# Editing a minibinder against an archaeal exonuclease domain-containing protein

The starting design was a 78-residue minibinder that lay against an exonuclease domain-containing protein from Archaeoglobales, using its second helix and its C-terminal tail. All structures and effects on binding reported here came from computation, not from experiment.

Target sequence (possibly a single domain): MTEILSARYSALDVETTGLSPKKDEIIEIAIIPMLGSRILIGGYFFSLVKPKKFRAESIKFHGIGIDAINEAPSFERIAERVRRIVEGSVVVCYSEFDAEILKNHFSKVKMKFEFDWVDISQIERWLARREGRNEDLDMDGLIEKYGLCKIYRHTALADAYYTACIFQKQLIRLSEYGVSLAELSRIGKREKFIW

Starting binder: MRRLLRQIGRALRRILDPRTSRLLVLVIAQLAIAHGDDGEKFLERVLKKIEKAKDAKEIEKVIEEAIDEIPGVSIEFD

Modelled complex:
């Protein structure tokens, strides 16, 4: 059993008001804990989140009602619960955006909390290259490649579950290559241009 | 298989909140795909068991037993 099969992971998805990790805000968050490749569905976390700046047109894309968002807790009210779930685990997401916006939300509530993260699309790109392919799959492509049933797409809990399922299979393949936790951390991040 | 998944979702919502019900439908759908050609028979069997379940613990047992039928799927409640 390799190091990566005994580590803790948090499969994360967020739904947001838009695509700017600095300007936009989380409106839906889900986390499914993992122990190695084991998906611990009984421990899932879900919350709607009330944004500080409400932009109605952004909300309509997610199908979440304005009334439900207005009654939801602020991120400040859930931040400690989210921290406790994530602490000591590696966050698993599609994509880097999810990790970045979550880190920004913790910073805005003045919590000194850092976490590592990996992007399943970058992991898949690395695996494909190792097998002689050049693939760059989005979430729908990953769901199809890994044979998952695409229902409830674009909800935080369903997308967190897809993320967990894809990562489970990726983690087993990575362990067969002898990938360490440190290497996984690098593999799971966008390559920097070096020329 | 989609019709059976909708029936399972309705049966789960008798006992579980809608969010948990949707998550378990996703789990069951994955297991059905793993059964291949037997996927619809699997879904019919699971639906009957869920319809008889009286509480969340009985539903969890149905799901755990269904997971145990498929090697290589590692999903747990705890």
């Amino acid at each position: 059993m390799t190091e990566i099969l005994s580590a803790r992971y948090s499969a994360l998805d967020v739904e947001t008001t838009g695509l700017s990790p600095k300007k936009d805000e989380i409106i839906e968050i889900a986390i499914i804990p993992m122990l190695g490749s084991r998906i611990l569905i009984g421990g899932y976390f879900f919350s709607l989140v009330k944004p500080k700046k409400f932009r109605a047109e952004s909300i309509k894309f997610h199908g979440i009602g304005i009334d439900a968002i207005n009654e939801a807790p602020s991120f400040e009210r859930i931040a400690e619960r989210v921290r406790r779930i994530v602490e000591g685990s590696v966050v698993v997401c599609y994509s880097e955006f999810d990790a970045e916006i979550l880190k920004n939300h913790f910073s805005k509530v003045k919590m000194k909390f850092e976490f590592d993260w990996v992007d399943i699309s970058q992991i898949e790109r690395w695996l494909a290259r190792r097998e002689g392919r050049n693939e760059d799959l989005d979430m729908d492509g990953l769901i199809e490649k890994y044979g998952l049933c695409k229902i409830y797409r674009h909800t935080a809990l369903a997308d967190a579950y897809y993320t967990a399922c894809i990562f489970q299979k990726q983690l087993i393949r990575l362990s067969e290559y002898g990938v360490s936790l440190a290497e996984l951390s690098r593999i799971g991040k966008r390559e920097k241009f070096i020329w | 298989m989609r019709r059976l998944l909708r029936q399972i979702g309705r049966a789960l919502r008798r006992i579980l909140d809608p969010r948990t019900s949707r998550l378990l439908v996703l789990v069951i759908a994955q297991l059905a795909i793993a059964h291949g050609d037997d996927g619809e028979k699997f879904l019919e069997r699971v639906l009957k068991k869920i319809e008889k379940a009286k509480d969340a613990k009985e539903i969890e047992k149905v799901i755990e037993e269904a997971i145990d039928e498929i090697p290589g799927v590692s999903i747990e409640f705890d």

On the binder's helix, L26 sat among target I151, Y152, A158, Y161 and Y162, while T20 and Q30 hydrogen-bonded to target Y44 and Y161, respectively. The tail, from S74 to F77, paired its backbone with target I39, I41 and G42. Each variant was made from, and compared with, the best design so far, called the template. Edits always refer to the binder.

## 1. I75L

I75L ranked worse than the template. In the tail, isoleucine had packed against target I39, I41 and Y161, whereas leucine reached only I39. Binder Q30 also traded its hydrogen bond with target Y161 for one with the C149 backbone. The two side chains are equally large, so the position of the branch probably mattered.

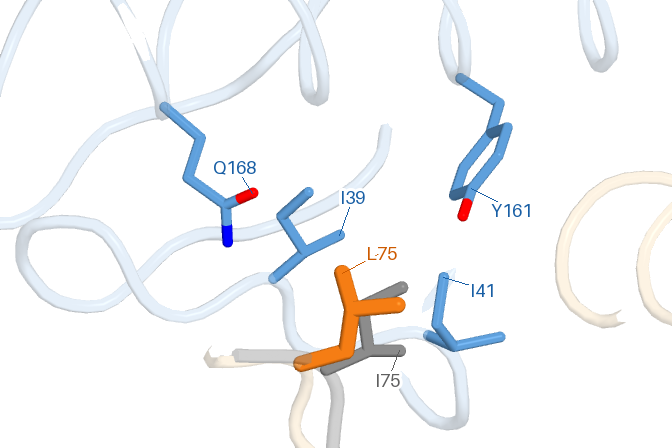
I75L beside target I39, I41, Y161 and Q168, with the old side chain gray, the new one orange and target residues blue. Throughout, dashed lines are the polar contacts of just the one model drawn; the text goes by what most predictions agree on, which may be fewer bonds.

## 2. R22K+D78F

R22K+D78F was inferior by the score. On the helix, lysine kept arginine's contact with target Y152. At the tail's end, aspartate had grazed target L40, and phenylalanine lay against G42 instead. Binder R19 and L23 both lost target L157, but neither edit could be blamed individually.

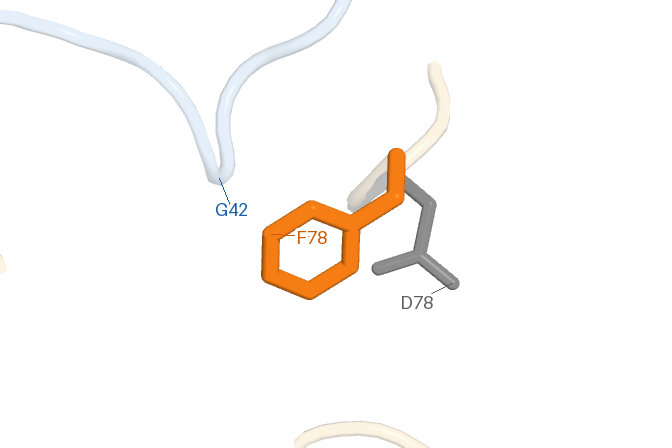
D78F beside target G42.

## 3. G72P+I75V

G72P+I75V was far less likely to bind, by the model. The backbone hydrogen bond from G72 to target K169 disappeared, and valine held none of isoleucine's contacts steadily. Proline restricts the backbone and valine has a shorter reach, so either could have unsettled the tail.

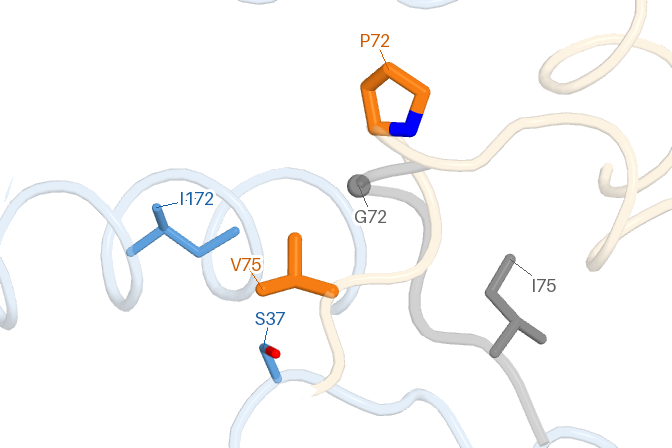
G72P and I75V near target S37 and I172, with the old binder laid onto the new pose.

## 4. I75H+F77Y

The variant carrying I75H+F77Y ranked worse. Histidine kept target I39 and hydrogen-bonded to Y161, but lost I41, while binder Q30 gave up its own bond to Y161. Tyrosine packed against target I41 and G42 without phenylalanine's backbone bond to G42. Added polarity may have suited this largely nonpolar patch poorly.

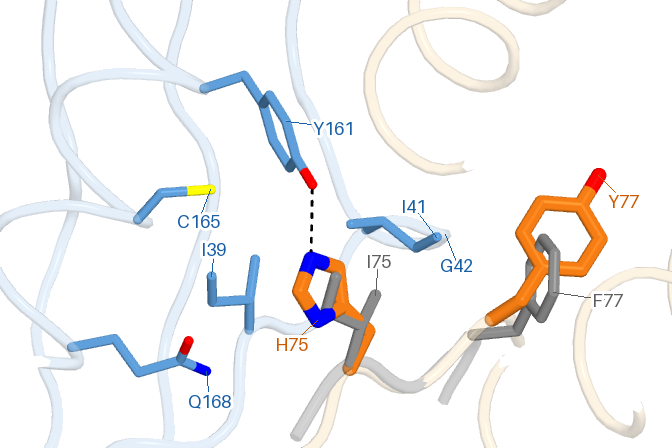
I75H and F77Y among target I39, I41, G42, Y161, C165 and Q168.

## 5. S74N

S74N ranked about level with the template, which was retained. Asparagine preserved serine's contact with target R38 and its backbone bonds to I39 and Q168, and added a hydrogen bond to S37. Such a bond may gain little if it merely replaces one to water.

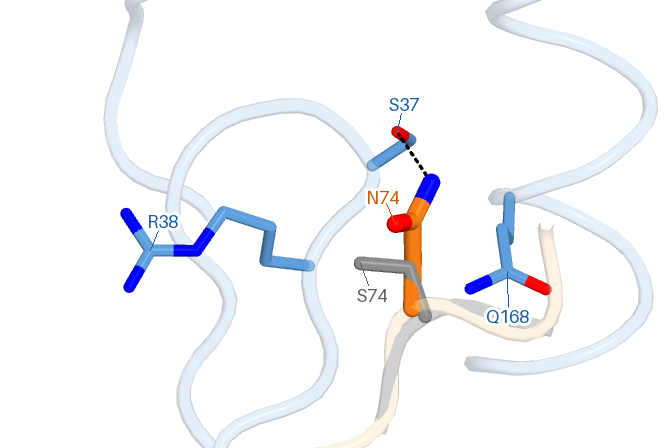
S74N beside target S37, R38 and Q168.

## 6. I33V

By the score, I33V made little difference. Isoleucine on the helix had packed against target L148 and C149, whereas the shorter valine only brushed G147 and C149. Close packing here therefore seemed to contribute little.

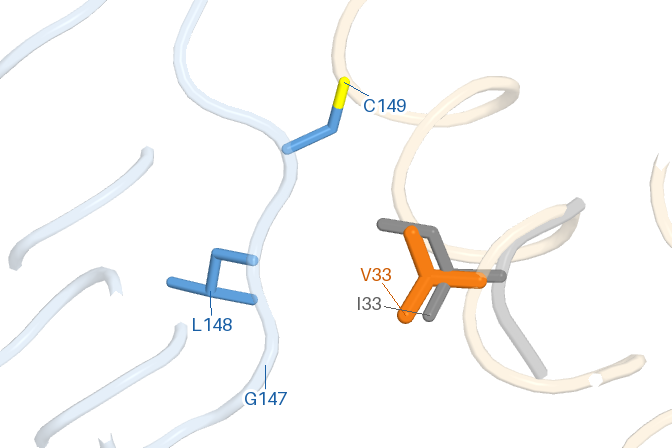
I33V beside target G147, L148 and C149.

## 7. L26D+Q30A

L26D+Q30A ranked far worse, and the model could not place the binder with confidence. L26 had filled the hydrophobic site around target Y152, Y161 and Y162, where burying a carboxylate would be costly. Alanine also removed the side chain that had reached target L148 and Y161, so both edits were plausible causes.

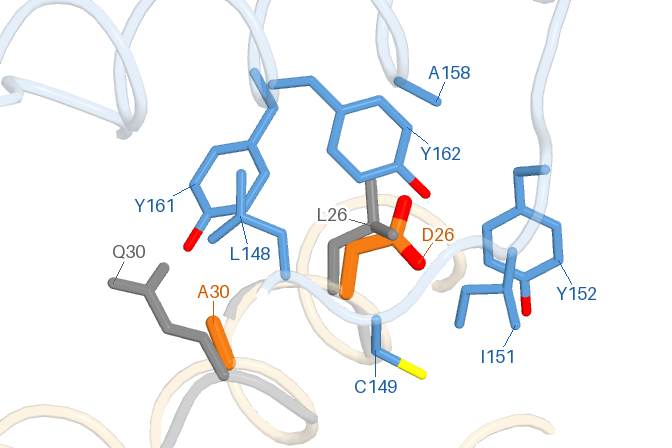
L26D and Q30A laid onto the earlier design's pose, near target L148, C149, I151, Y152, A158, Y161 and Y162.

## 8. R19K

R19K was about as likely to bind as the template, by the model. Arginine had rested on target F46 and L157, and lysine rested on Y44 and F46. This helix position apparently did not depend on arginine's guanidinium group.

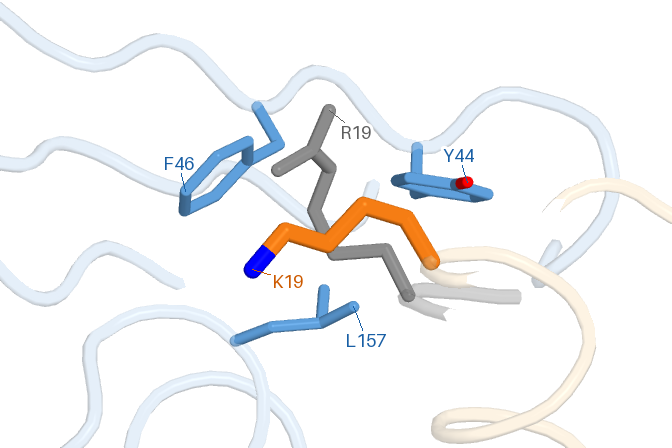
R19K beside target Y44, F46 and L157.

## 9. E76Q

E76Q left the ranking essentially unchanged. Glutamine lost the salt bridge to target R38 and the packing against L40, but kept the backbone hydrogen bonds to I39 and I41. This suggested that the tail's backbone mattered more here than its charge.

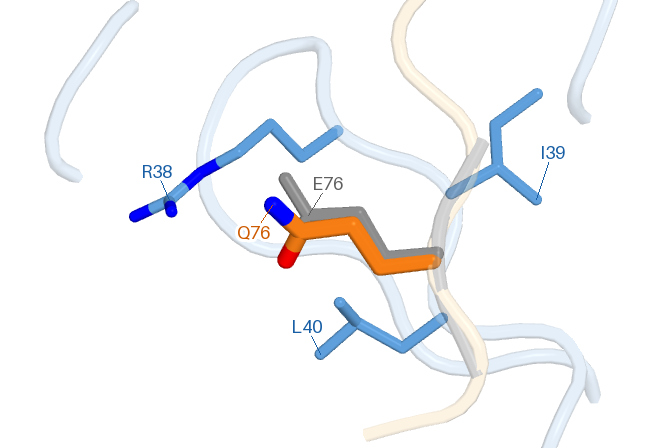
E76Q beside target R38, I39 and L40.

## 10. A29S+F77V

With A29S+F77V, the design was less likely to bind, by the model. Serine still touched target C149, and valine kept both the packing against I41 and the backbone bond to G42. The contacts thus offered no explanation, although both edits reduced nonpolar character and serine favors helices less than alanine does.

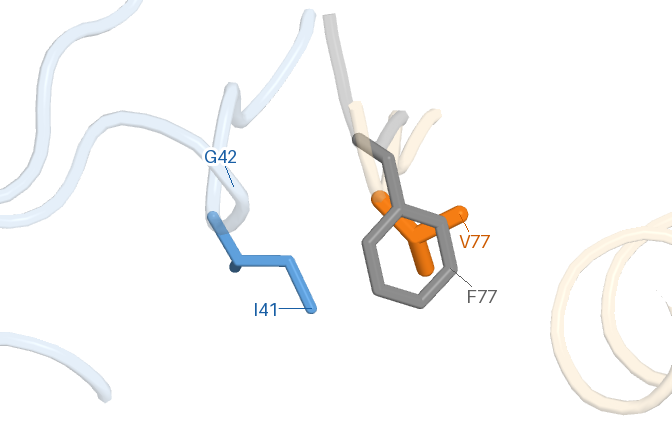
F77V beside target I41 and G42.

## 11. D78I

D78I proved inferior by the score, even though isoleucine packed against target L40, which aspartate had only skimmed. The contacts did not account for this. Together with the earlier variant containing D78F, it hinted that the binder's last residue is better left polar or charged.

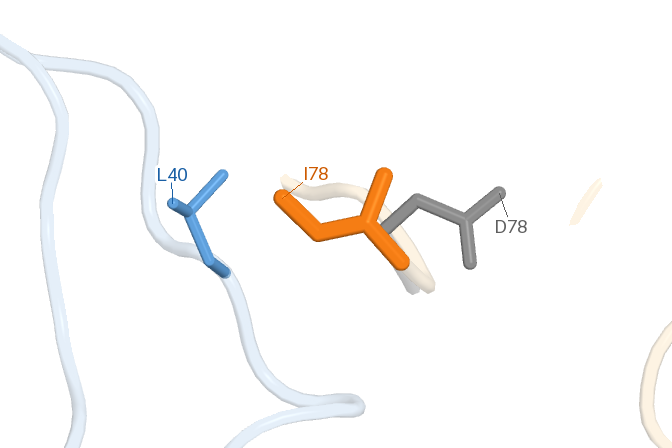
D78I beside target L40.

## 12. T20I

T20I ranked below the template. Threonine's hydrogen bond to target Y44 gave way to nonpolar packing against the same residue, and binder R19 lost target L157. Isoleucine has no side-chain hydrogen-bonding group, which suggested that this helix position needed one.

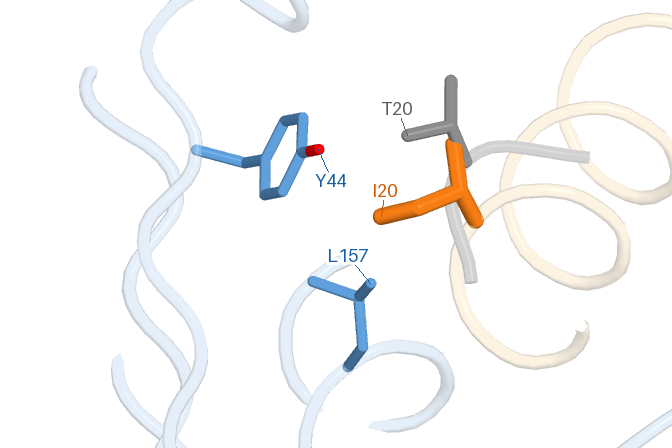
T20I beside target Y44 and L157.

## 13. V27Y+Q30N

V27Y+Q30N was far inferior by the score and yielded no reliable pose. Both original helix residues had met target Y161, valine by packing and glutamine by a hydrogen bond. Tyrosine may have crowded that spot, or the shorter asparagine may have fallen short of it.

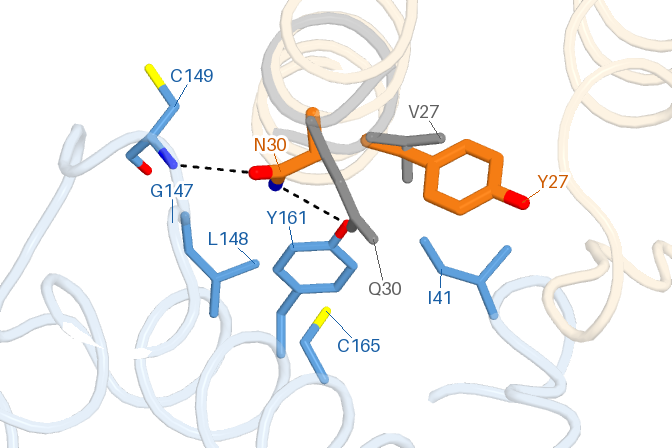
V27Y and Q30N near target I41, G147, L148, C149, Y161 and C165.

## 14. T20D

T20D ranked better and became the template. Like threonine, aspartate hydrogen-bonded to target Y44, so the contacts alone did not explain the gain. A carboxylate is a strong acceptor and may have made a firmer bond, an interpretation consistent with the poorer result for isoleucine.

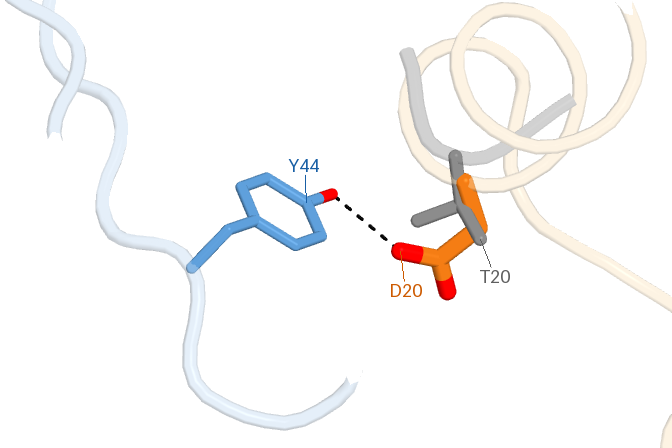
T20D beside target Y44.

## 15. R19S+E76S

R19S+E76S was superior by the score and was carried forward alongside T20D. S19 lost arginine's contact with target L157, but stayed against Y44 and F46 and added a hydrogen bond to Y44. Binder D20 also gained a backbone bond to that tyrosine. In the tail, S76 gave up the salt bridge to target R38 while keeping its backbone bonds to I39 and I41.

Elsewhere, binder V27 gained target I41, while I75 lost target Y161 and G72 lost target K169. The richer bonding around target Y44 may have driven the improvement, but neither edit was tested alone.

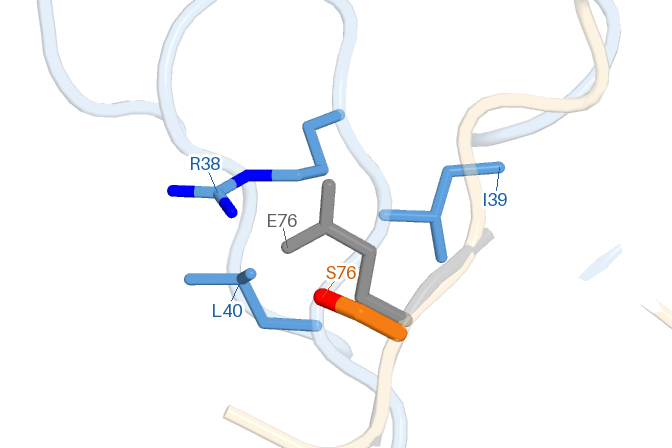
E76S beside target R38, I39 and L40.

## 16. R22K+S74N

R22K+S74N ranked much the same as the template and was not adopted. Lysine kept target Y152, added packing against T155 and L157, and hydrogen-bonded to T155. Asparagine again bonded to target S37 and touched R38. These extra contacts brought no net predicted benefit.

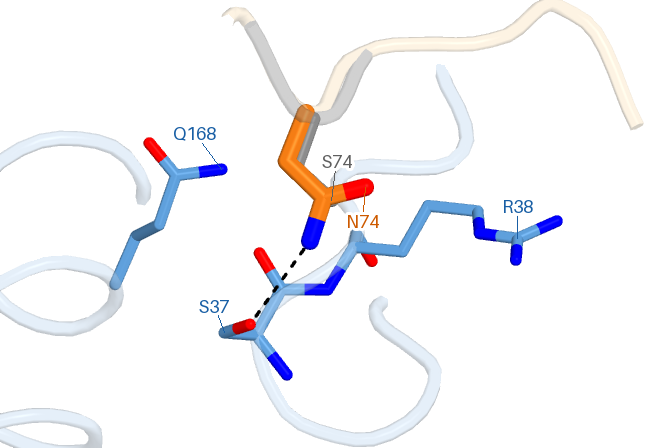
S74N beside target S37, R38 and Q168.

## 17. L23K+L26T

By the model, L23K+L26T was far less likely to bind, and its placement was uncertain. L23 had packed against target I41, Y44 and L157, and L26 had occupied the neighboring hydrophobic site. Putting a charge at one position and a small polar residue at the other probably disrupted the helix's nonpolar face.

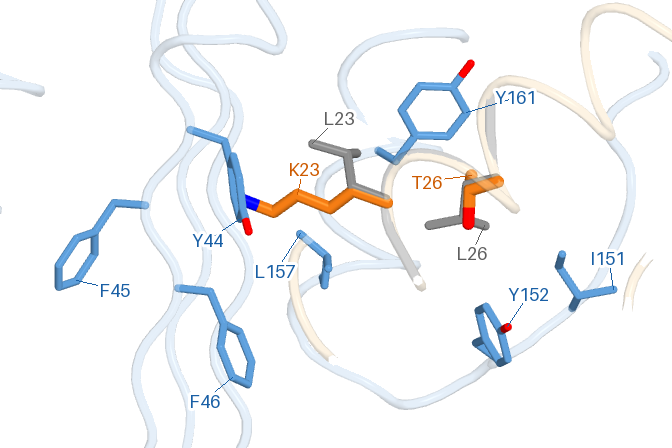
L23K and L26T laid onto the earlier design's pose, near target Y44, F45, F46, I151, Y152, L157 and Y161.

## The final design and the target's preferences

The best design was R19S+T20D+E76S, which ranked far better than the start and had a confidently predicted interface.

Final binder: MRRLLRQIGRALRRILDPSDSRLLVLVIAQLAIAHGDDGEKFLERVLKKIEKAKDAKEIEKVIEEAIDEIPGVSISFD

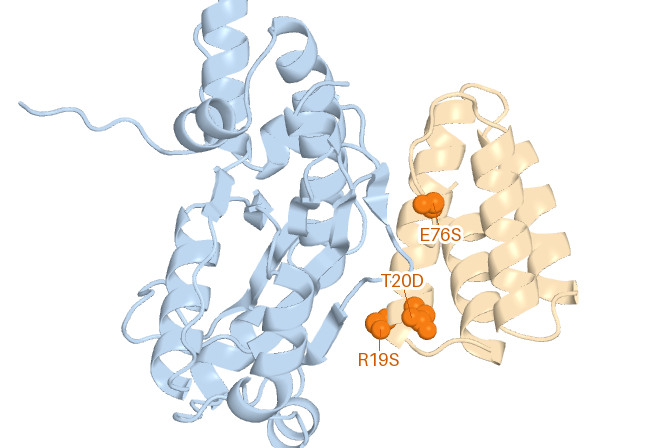
The final complex, with the target pale blue, the binder pale orange and the side chains that differ from the start as orange spheres.

The predictions favor a helix that presents nonpolar L23, L26 and V27 to the target surface spanning I41, Y152, L157, Y161 and Y162, with Q30 reaching target L148. Paired edits among these four binder positions each cost the design a reliable pose, although their individual contributions remain unresolved. Near target Y44, the favored side chains are short and able to hydrogen-bond: aspartate at binder position 20 and, less certainly, serine at 19.

In the tail, the predictions favor backbone pairing with target I39, I41 and G42, supported by isoleucine at binder position 75 and probably phenylalanine at 77. Binder positions 33, 74 and 76 tolerated the edits tried, and the salt bridge to target R38 appeared dispensable. The changes to avoid, by the model, are polar or charged residues at the center of the helix's contact face, replacement of I75, and hydrophobic residues at binder positions 20 or 78.